User: A histidine sits in a loop at the edge of this binding site on HPr, a phosphocarrier protein from Planctomycetota, and a 92-residue minibinder lies against the surface beside it.

Target: MPVYHATRIVVVRHADGLHARPAEMVARQAMQYKSRVELVRDQRRIDARSILNILTLGAECGVQLIVEAEGDDADAAVEAIARLIESEFTTEAPSHEQRPCGDGG

Starting binder: MTAKERFEKEMDEFLEKLELPPEFDGNRYRFLSAYENFKKTGDIEKFFEDMDETALIFLEDLSESPPSPSIKELKAAFLRLVKAFHDFYESQ

In silico complex, binder last:
């Protein structure tokens, strides 16, 4: 069995979702791994190296995605990409409590 | 509007906004060249590849620009273009 598989469920934590800067970071990070990395939302599966596909995935704050990778460094790739998706790019939060993103009501 | 018509509208609007400060002249040229090549060849897969590459370069350049209302508007126009292009690509 020459190929490793890795998968991880993540929730987008950035308030504006996987927009411009976070999407760029994900695409560039995915390019650094030998494994083929994909992001899955609902029934749509996209190559994590494609900025256009990331931006059209509808990955708003609070959306659940599956990060999947196949290859020799699959575990490392999934961990790195999952960390970026779950990161917050804003360091400030409401003074008393932080709220989860994606609060629709 | 059809997916094609919406894409053409958003592309025209985005290219117009890229006439802002000269630092985006290179980006405008790259997007325009990709679009003109597609109109010449009809090769949607090559167009996607060109757009994908050009979009990544644009976002990197955008991240280096100081925040401003015109930069916010350019980013918003870009994101509308991306959605319209996706719908157009999927309609092919």
């Amino acid at each position: 069995m020459p190929v490793y598989h890795a998968t991880r469920i993540v929730v987008v934590r950035h308030a504006d979702g996987l927009h411009a800067r976070p999407a760029e970071m994900v695409a560039r990070q995915a390019m650094q791994y030998k494994s083929r990395v994909e992001l899955v939302r609902d029934q749509r599966r996209i190559d994590a190296r494609s900025i256009l596909n990331i931006l059209t995935l509808g990955a708003e704050c609070g959306v659940q995605l599956i990060v999947e990778a196949e290859g020799d460094d699959a575990d490392a790739a999934v961990e790195a990409i999952a960390r970026l998706i779950e990161s917050e790019f804003t360091t400030e939060a409401p003074s008393h409590e932080q709220r989860p993103c994606g609060d629709g009501g | 509007m059809t997916a094609k018509e919406r894409f053409e509208k958003e592309m025209d609007e985005f290219l117009e906004k890229l006439e802002l400060p000269p630092e985006f002249d290179g980006n405008r040229y790259r997007f325009l060249s990709a679009y003109e090549n597609f109109k010449k060849t009809g090769d949607i897969e090559k167009f996607f590849e060109d757009m994908d590459e050009t979009a990544l370069i644009f976002l990197e350049d955008l991240s280096e620009s100081p925040p401003s209302p015109s930069i916010k508007e350019l980013k918003a126009a870009f994101l509308r273009l991306v959605k319209a292009f996706h719908d157009f690509y999927e309609s092919q």

How do the two meet?

Reply: The binder's helices 3 and 4 cover the target's Ala20, Ile51, Leu52 and Leu55, a nonpolar patch bordered by His19, Glu24, Arg28 and Ser50. All structures and outcomes here are computed from a model's assessment of the interface, not measured. Each trial is compared with the parent sequence, the best design up to that point.

User: What happens with F48Y, D52A, L56Y and F78Y?

Reply: The variant is a much poorer predicted binder, with no reliable pose. In the parent sequence, Asp52 on helix 3 hydrogen-bonds to the target's Ser50 and the backbone of its Ile51 and Leu52, which an alanine side chain cannot do. The tyrosines also bring hydroxyls into three packing positions, so the cause is uncertain.

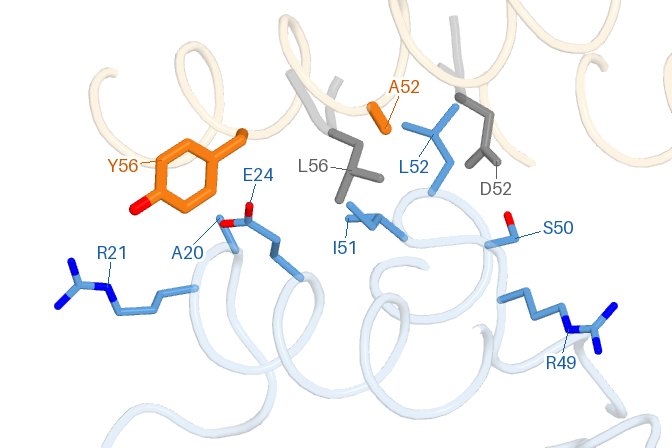
D52A and L56Y near target Glu24, Ser50, Ile51 and Leu52, with old side chains gray, new ones orange and target residues blue. Dashes in these pictures mark polar contacts in a single prediction; a bond that most other predictions lack is treated as absent in the text.

User: How about F48L, A55L, L56A and E60V, all on helix 3?

Reply: The calculation strongly disfavors them and finds no dependable placement. Binder Leu56 lies against the target's Glu24, Arg28, Met31 and Ile51, and alanine probably leaves a gap there. Valine also gives up Glu60's salt bridge to target Arg28.

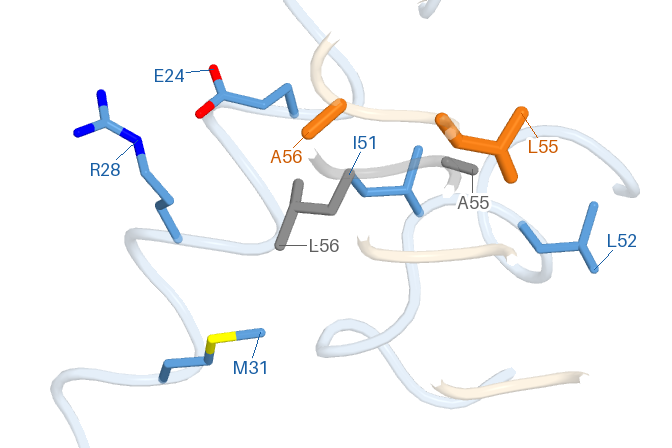
L56A and A55L beside target Arg28, Met31, Ile51 and Leu52.

User: And L56V, S63E, F78L and H86I?

Reply: These are predicted to be very damaging, leaving the pose uncertain. Valine shortens Leu56's reach, while helix 4 loses the rings that rest on the target's Leu55 and Thr56. Glu63 might also be repelled by target Glu24.

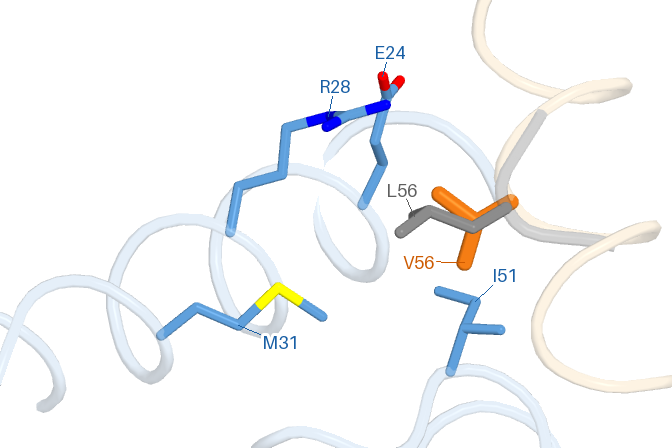
L56V laid onto the parent pose, with target Glu24, Arg28, Met31 and Ile51.

User: What do E49A, E60K, S63G and K75E do?

Reply: They are expected to enhance affinity, and this variant becomes the parent sequence. Binder Glu60 paired with target Arg28 but sat close to the like charge of target Glu24. Lys60 loses the salt bridge and lies against Glu24, so relief of repulsion may contribute. Gly63 only grazes target Arg21, Glu75 rests on target Ala20 as the lysine did, and position 49 has no steady contact. No single mutation can take the credit.

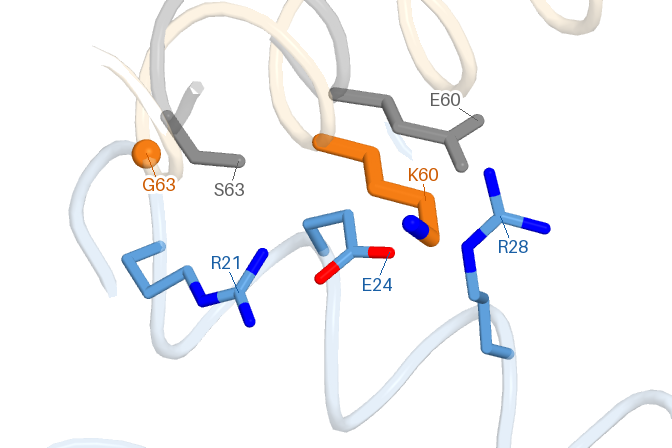
E60K and S63G near target Arg21, Glu24 and Arg28.

User: What comes of D52E, L59G and F85W?

Reply: The result is a better predicted binder, and all three are carried into the parent sequence. Glu52 keeps the aspartate's hydrogen bonds with a longer side chain. Gly59 gives up packing on the target's Ala20, Glu24 and Ile51, Trp85 only brushes target Leu52, and Leu56 leaves target Met31.

In exchange, binder Ala55 settles on target Ile51, and Glu75 trades packing on Ala20 for a hydrogen bond to its backbone and contact with target His19. Removing bulk at 59 may let the helices reseat, though the mutations are not separated.

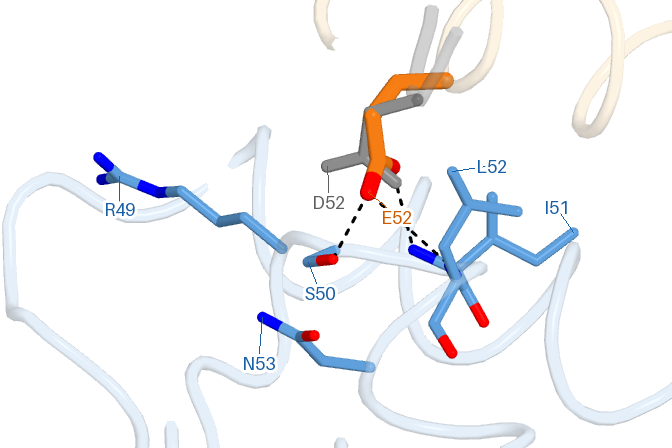
D52E beside the target stretch from Arg49 to Asn53.

User: How do Y35F, T54N and G59L fare?

Reply: This variant is less likely to bind, by the model. Positions 35 and 54 have no steady target contact. Leu59 regains the target's Ala20, Glu24 and Ile51, and some other packing appears, but Phe48 and Glu52 stop packing on target Leu52, and Ala55 leaves Ile51. The leucine may prop the surfaces apart, although the other two mutations could affect the fold.

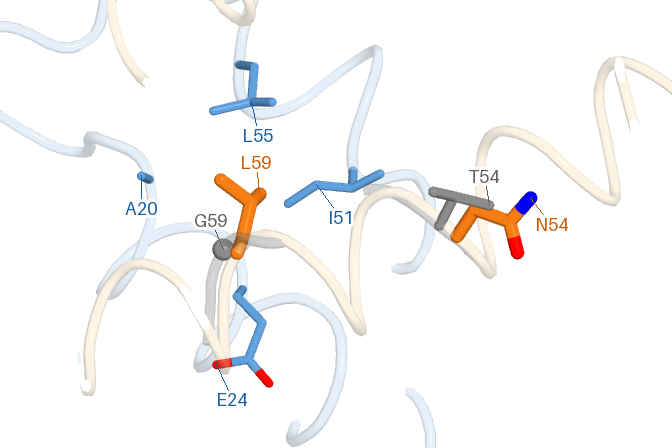
G59L and T54N with target Ala20, Glu24, Ile51 and Leu55.

User: What about E52M, I57L and E75N?

Reply: They are expected to reduce affinity sharply, and no clear pose emerges. Methionine cannot replace Glu52's hydrogen bonds, and asparagine may be too short to reach target His19 as Glu75 does. Binder Ile57 only skims target Arg28, making it a less likely cause.

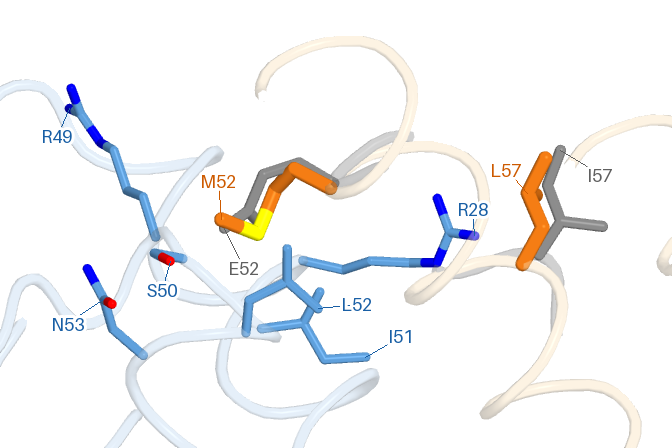
E52M and I57L laid onto the parent pose, near target Arg28, Ser50, Ile51 and Leu52.

User: And E52L, A55P and K60N?

Reply: The calculation strongly disfavors this set, which has no settled pose. Leucine offers nothing to the target's Ser50 hydroxyl or nearby backbone amides, and proline may distort helix 3 just where Ala55 meets target Ile51.

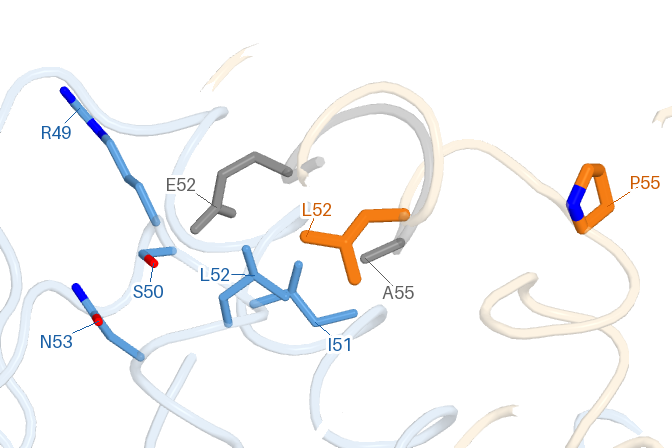
E52L and A55P laid onto the parent pose, beside target Ser50, Ile51 and Leu52.

User: What is the effect of E45K, K60G and F78H?

Reply: They give a far poorer predicted binder that cannot be placed reliably. Phe78 on helix 4 covers the target's Ala20 and Leu55, nonpolar side chains that probably suit histidine less well. Positions 45 and 60 have little target contact, though another glycine could loosen helix 3.

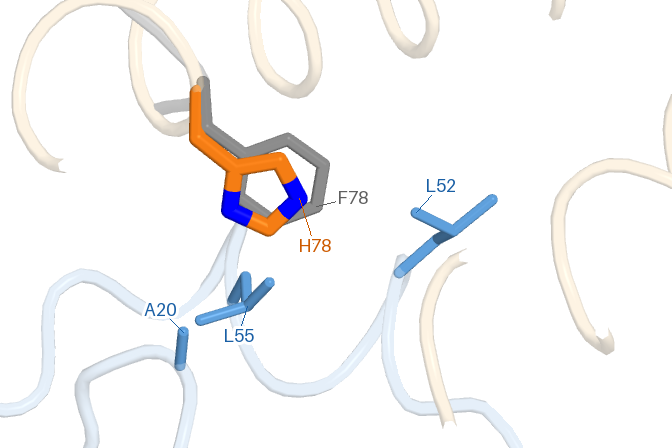
F78H laid onto the parent pose, with target Ala20, Leu52 and Leu55.

User: How does the binder take F48V, E52Y and L56E?

Reply: It is much less likely to bind, by the model, and its position becomes uncertain. Valine reduces the cover over target Leu52, and tyrosine replaces the carboxylate at target Ser50 with a bulky ring. Glu56 would put a charge beside the target's nonpolar Ile51 and acidic Glu24.

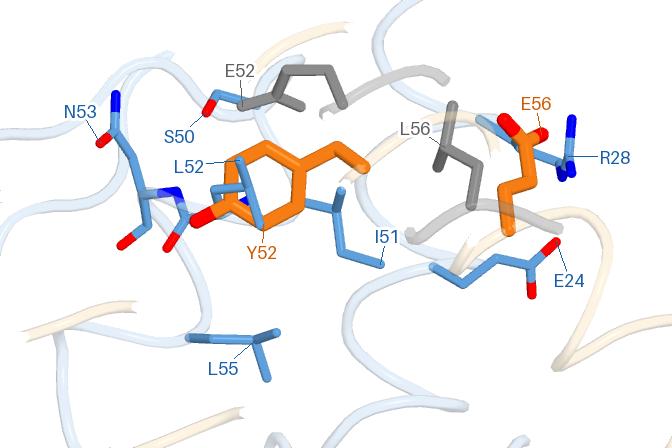
E52Y and L56E laid onto the parent pose, near target Glu24, Arg28, Ser50 and Ile51.

User: What about L56M, L62V, E75Q and L79F?

Reply: These are expected to reduce affinity. Met56 keeps the leucine's contacts and adds target Ala27, while position 62 still only grazes target Ala20. Gln75 retains the hydrogen bond to target His19 but loses the packing there and the bond to Ala20's backbone. Phe79 hardly reaches target Leu55, on which Leu79 rested. The losses on helix 4 plausibly outweigh the gain.

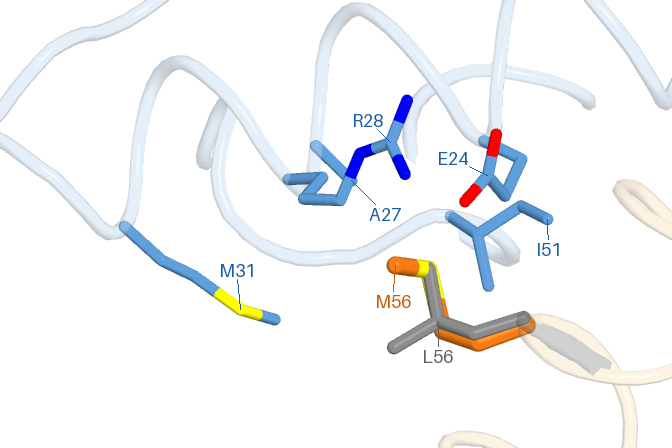
L56M among target Glu24, Ala27, Arg28, Met31 and Ile51.

User: And E52D, G59L, K60E and I71T?

Reply: The combination is predicted to be very damaging. Asp52 keeps the hydrogen bonds, and Leu59 rests on the target's Ala20 and Ile51. Glu60 recovers the salt bridge to target Arg28, along with the repulsion from Glu24, and position 71 has no steady contact. Meanwhile, binder Ala55 leaves Ile51 and Glu75 leaves target His19, suggesting that the three reversions together undo the newer seating.

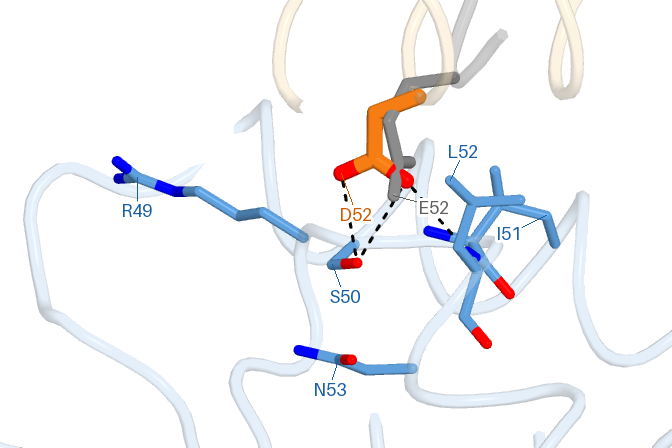
E52D beside target Ser50, Ile51 and Leu52.

User: What happens with E52R, K60R, L62K and G63H?

Reply: They are heavily disfavored by the calculation, with no trustworthy pose. Arginine at 52 puts a hydrogen-bond donor opposite target backbone amides that need an acceptor. The other three positions sit at the rim, where added positive charge might repel target Arg21.

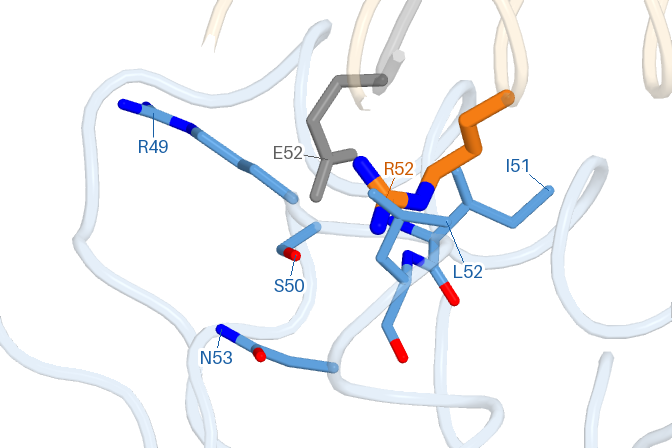
E52R laid onto the parent pose, facing target Arg49, Ser50, Ile51 and Leu52.

User: How about E52Q, E75K and L79H?

Reply: This is a far poorer predicted binder, without a well-defined pose. Glutamine has Glu52's shape but not its charge, which may weaken the bonds around target Ser50. Lys75 cannot accept hydrogen bonds as Glu75 does, and His79 brings polarity against target Leu55.

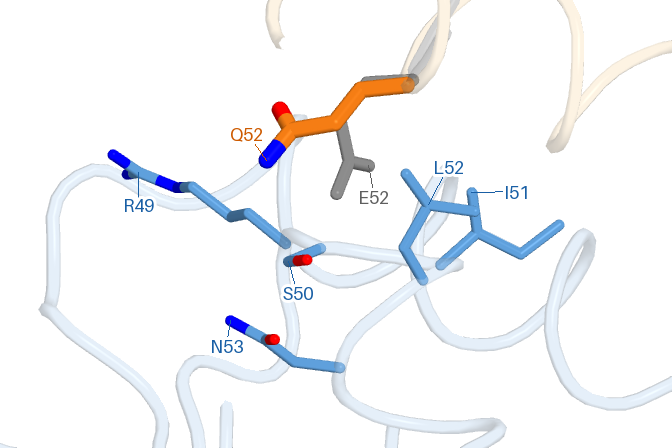
E52Q laid onto the parent pose, next to target Ser50, Ile51 and Leu52.

User: And F48Y, F78S and H86F?

Reply: A large drop in affinity is expected, and the pose is unresolved. Serine removes the ring covering the target's Ala20 and Leu55, a plausible cause. Tyr48 also adds a hydroxyl near target Leu52, and Phe86 replaces a polar ring against target Thr56.

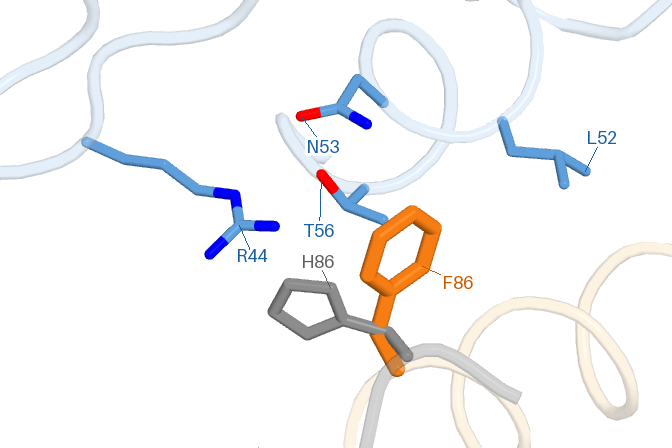
H86F near target Arg44, Leu52, Asn53 and Thr56.

User: What do F48H, E52A and E75P do?

Reply: They leave the binder much less likely to bind, by the model, with no dependable placement. Both hydrogen-bonding glutamates are gone, proline may disturb helix 4, and histidine is probably a weaker partner than Phe48 for target Leu52.

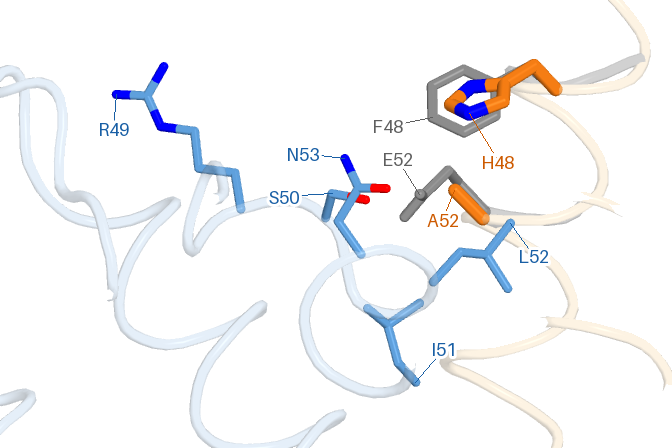
E52A and F48H laid onto the parent pose, beside target Ser50, Ile51 and Leu52.

User: What about F48L, E52W and K60P?

Reply: These are predicted to be severely damaging, and no firm pose is found. Tryptophan is bulky and cannot accept the hydrogen bonds around target Ser50. Leu48 offers target Leu52 less surface, and Pro60 may disrupt helix 3.

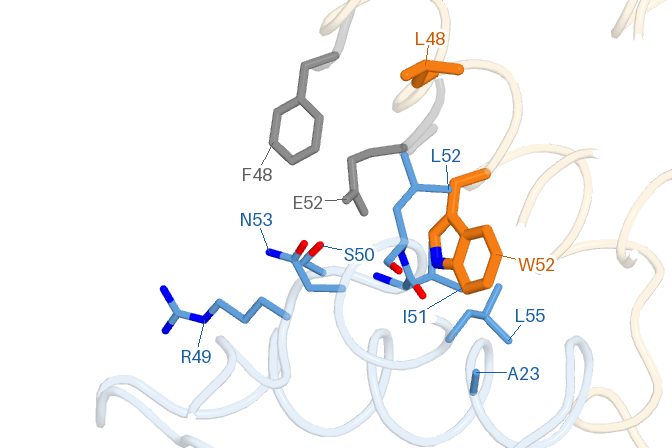
E52W and F48L laid onto the parent pose, near target Ser50, Ile51, Leu52 and Leu55.

User: How do A55V, G59Y and W85S fare?

Reply: The calculation strongly disfavors them. Val55 touches both Ile51 and Leu52 of the target, and Tyr59 rests on its Ala20, while Ser85 has no steady contact. However, binder Glu75 loses target His19 and the backbone bond to Ala20. Extra bulk on helix 3 may push it out of reach.

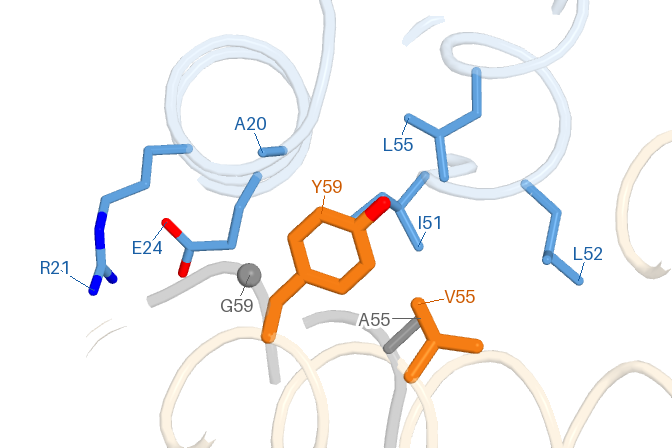
G59Y and A55V with target Ala20, Arg21, Ile51 and Leu52.

User: And A55K, L56H, I57L and G59F?

Reply: They make a much poorer predicted binder whose placement is unclear. Lys55 and His56 would bring polar groups against target Ile51, while Phe59 may crowd the space near target Ala20. Position 57 has only a glancing contact with target Arg28.

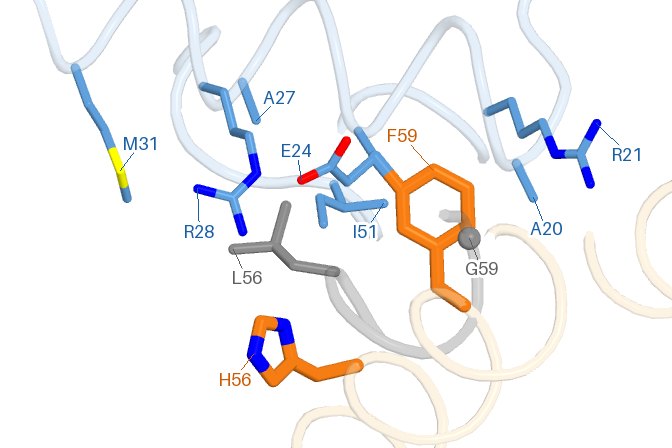
L56H and G59F near target Ala20, Glu24, Arg28 and Ile51.

User: Which design is best overall?

Reply: The one carrying E49A, D52E, L59G, E60K, S63G, K75E and F85W. It is a far better predicted binder than the start, with a confidently modelled interface.

Final binder: MTAKERFEKEMDEFLEKLELPPEFDGNRYRFLSAYENFKKTGDIEKFFADMEETALIFGKDLGESPPSPSIKELEAAFLRLVKAWHDFYESQ

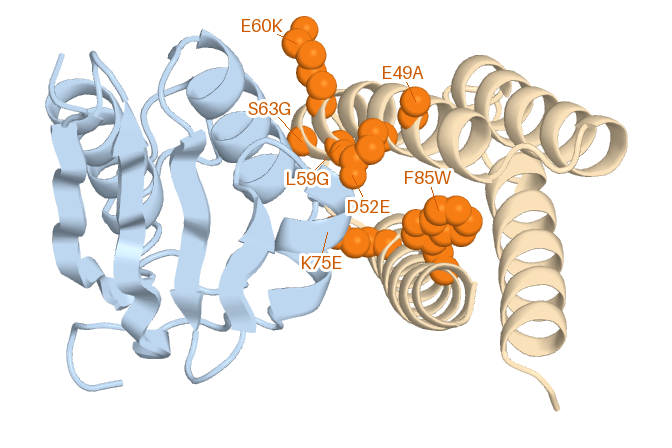
The final complex, with the target pale blue, the binder pale orange and side chains that differ from the start as orange spheres.

User: What does this target want from a binder?

Reply: The predictions favor two carboxylates flanking a nonpolar patch. Binder Glu52 bonds to the target's Ser50 and the backbone of Ile51 and Leu52, while Glu75 engages the target's His19 and Ala20 backbone. Aspartate makes the same bonds at 52, but no variant without an acid there keeps a reliable pose.

Binder Phe48, Leu56, Phe78, Leu79 and Val82 cover the target's Ala20, Ile51, Leu52 and Leu55, and His86 rests on its Thr56. Small residues, Ala55 and Gly59, appear to let this face seat closely.

The predictions argue against bulk at 59, an acid at 60 beside target Glu24, polar or smaller replacements in the nonpolar patch, and prolines in the contacting helices. Since every trial combines mutations, each of these preferences remains an inference.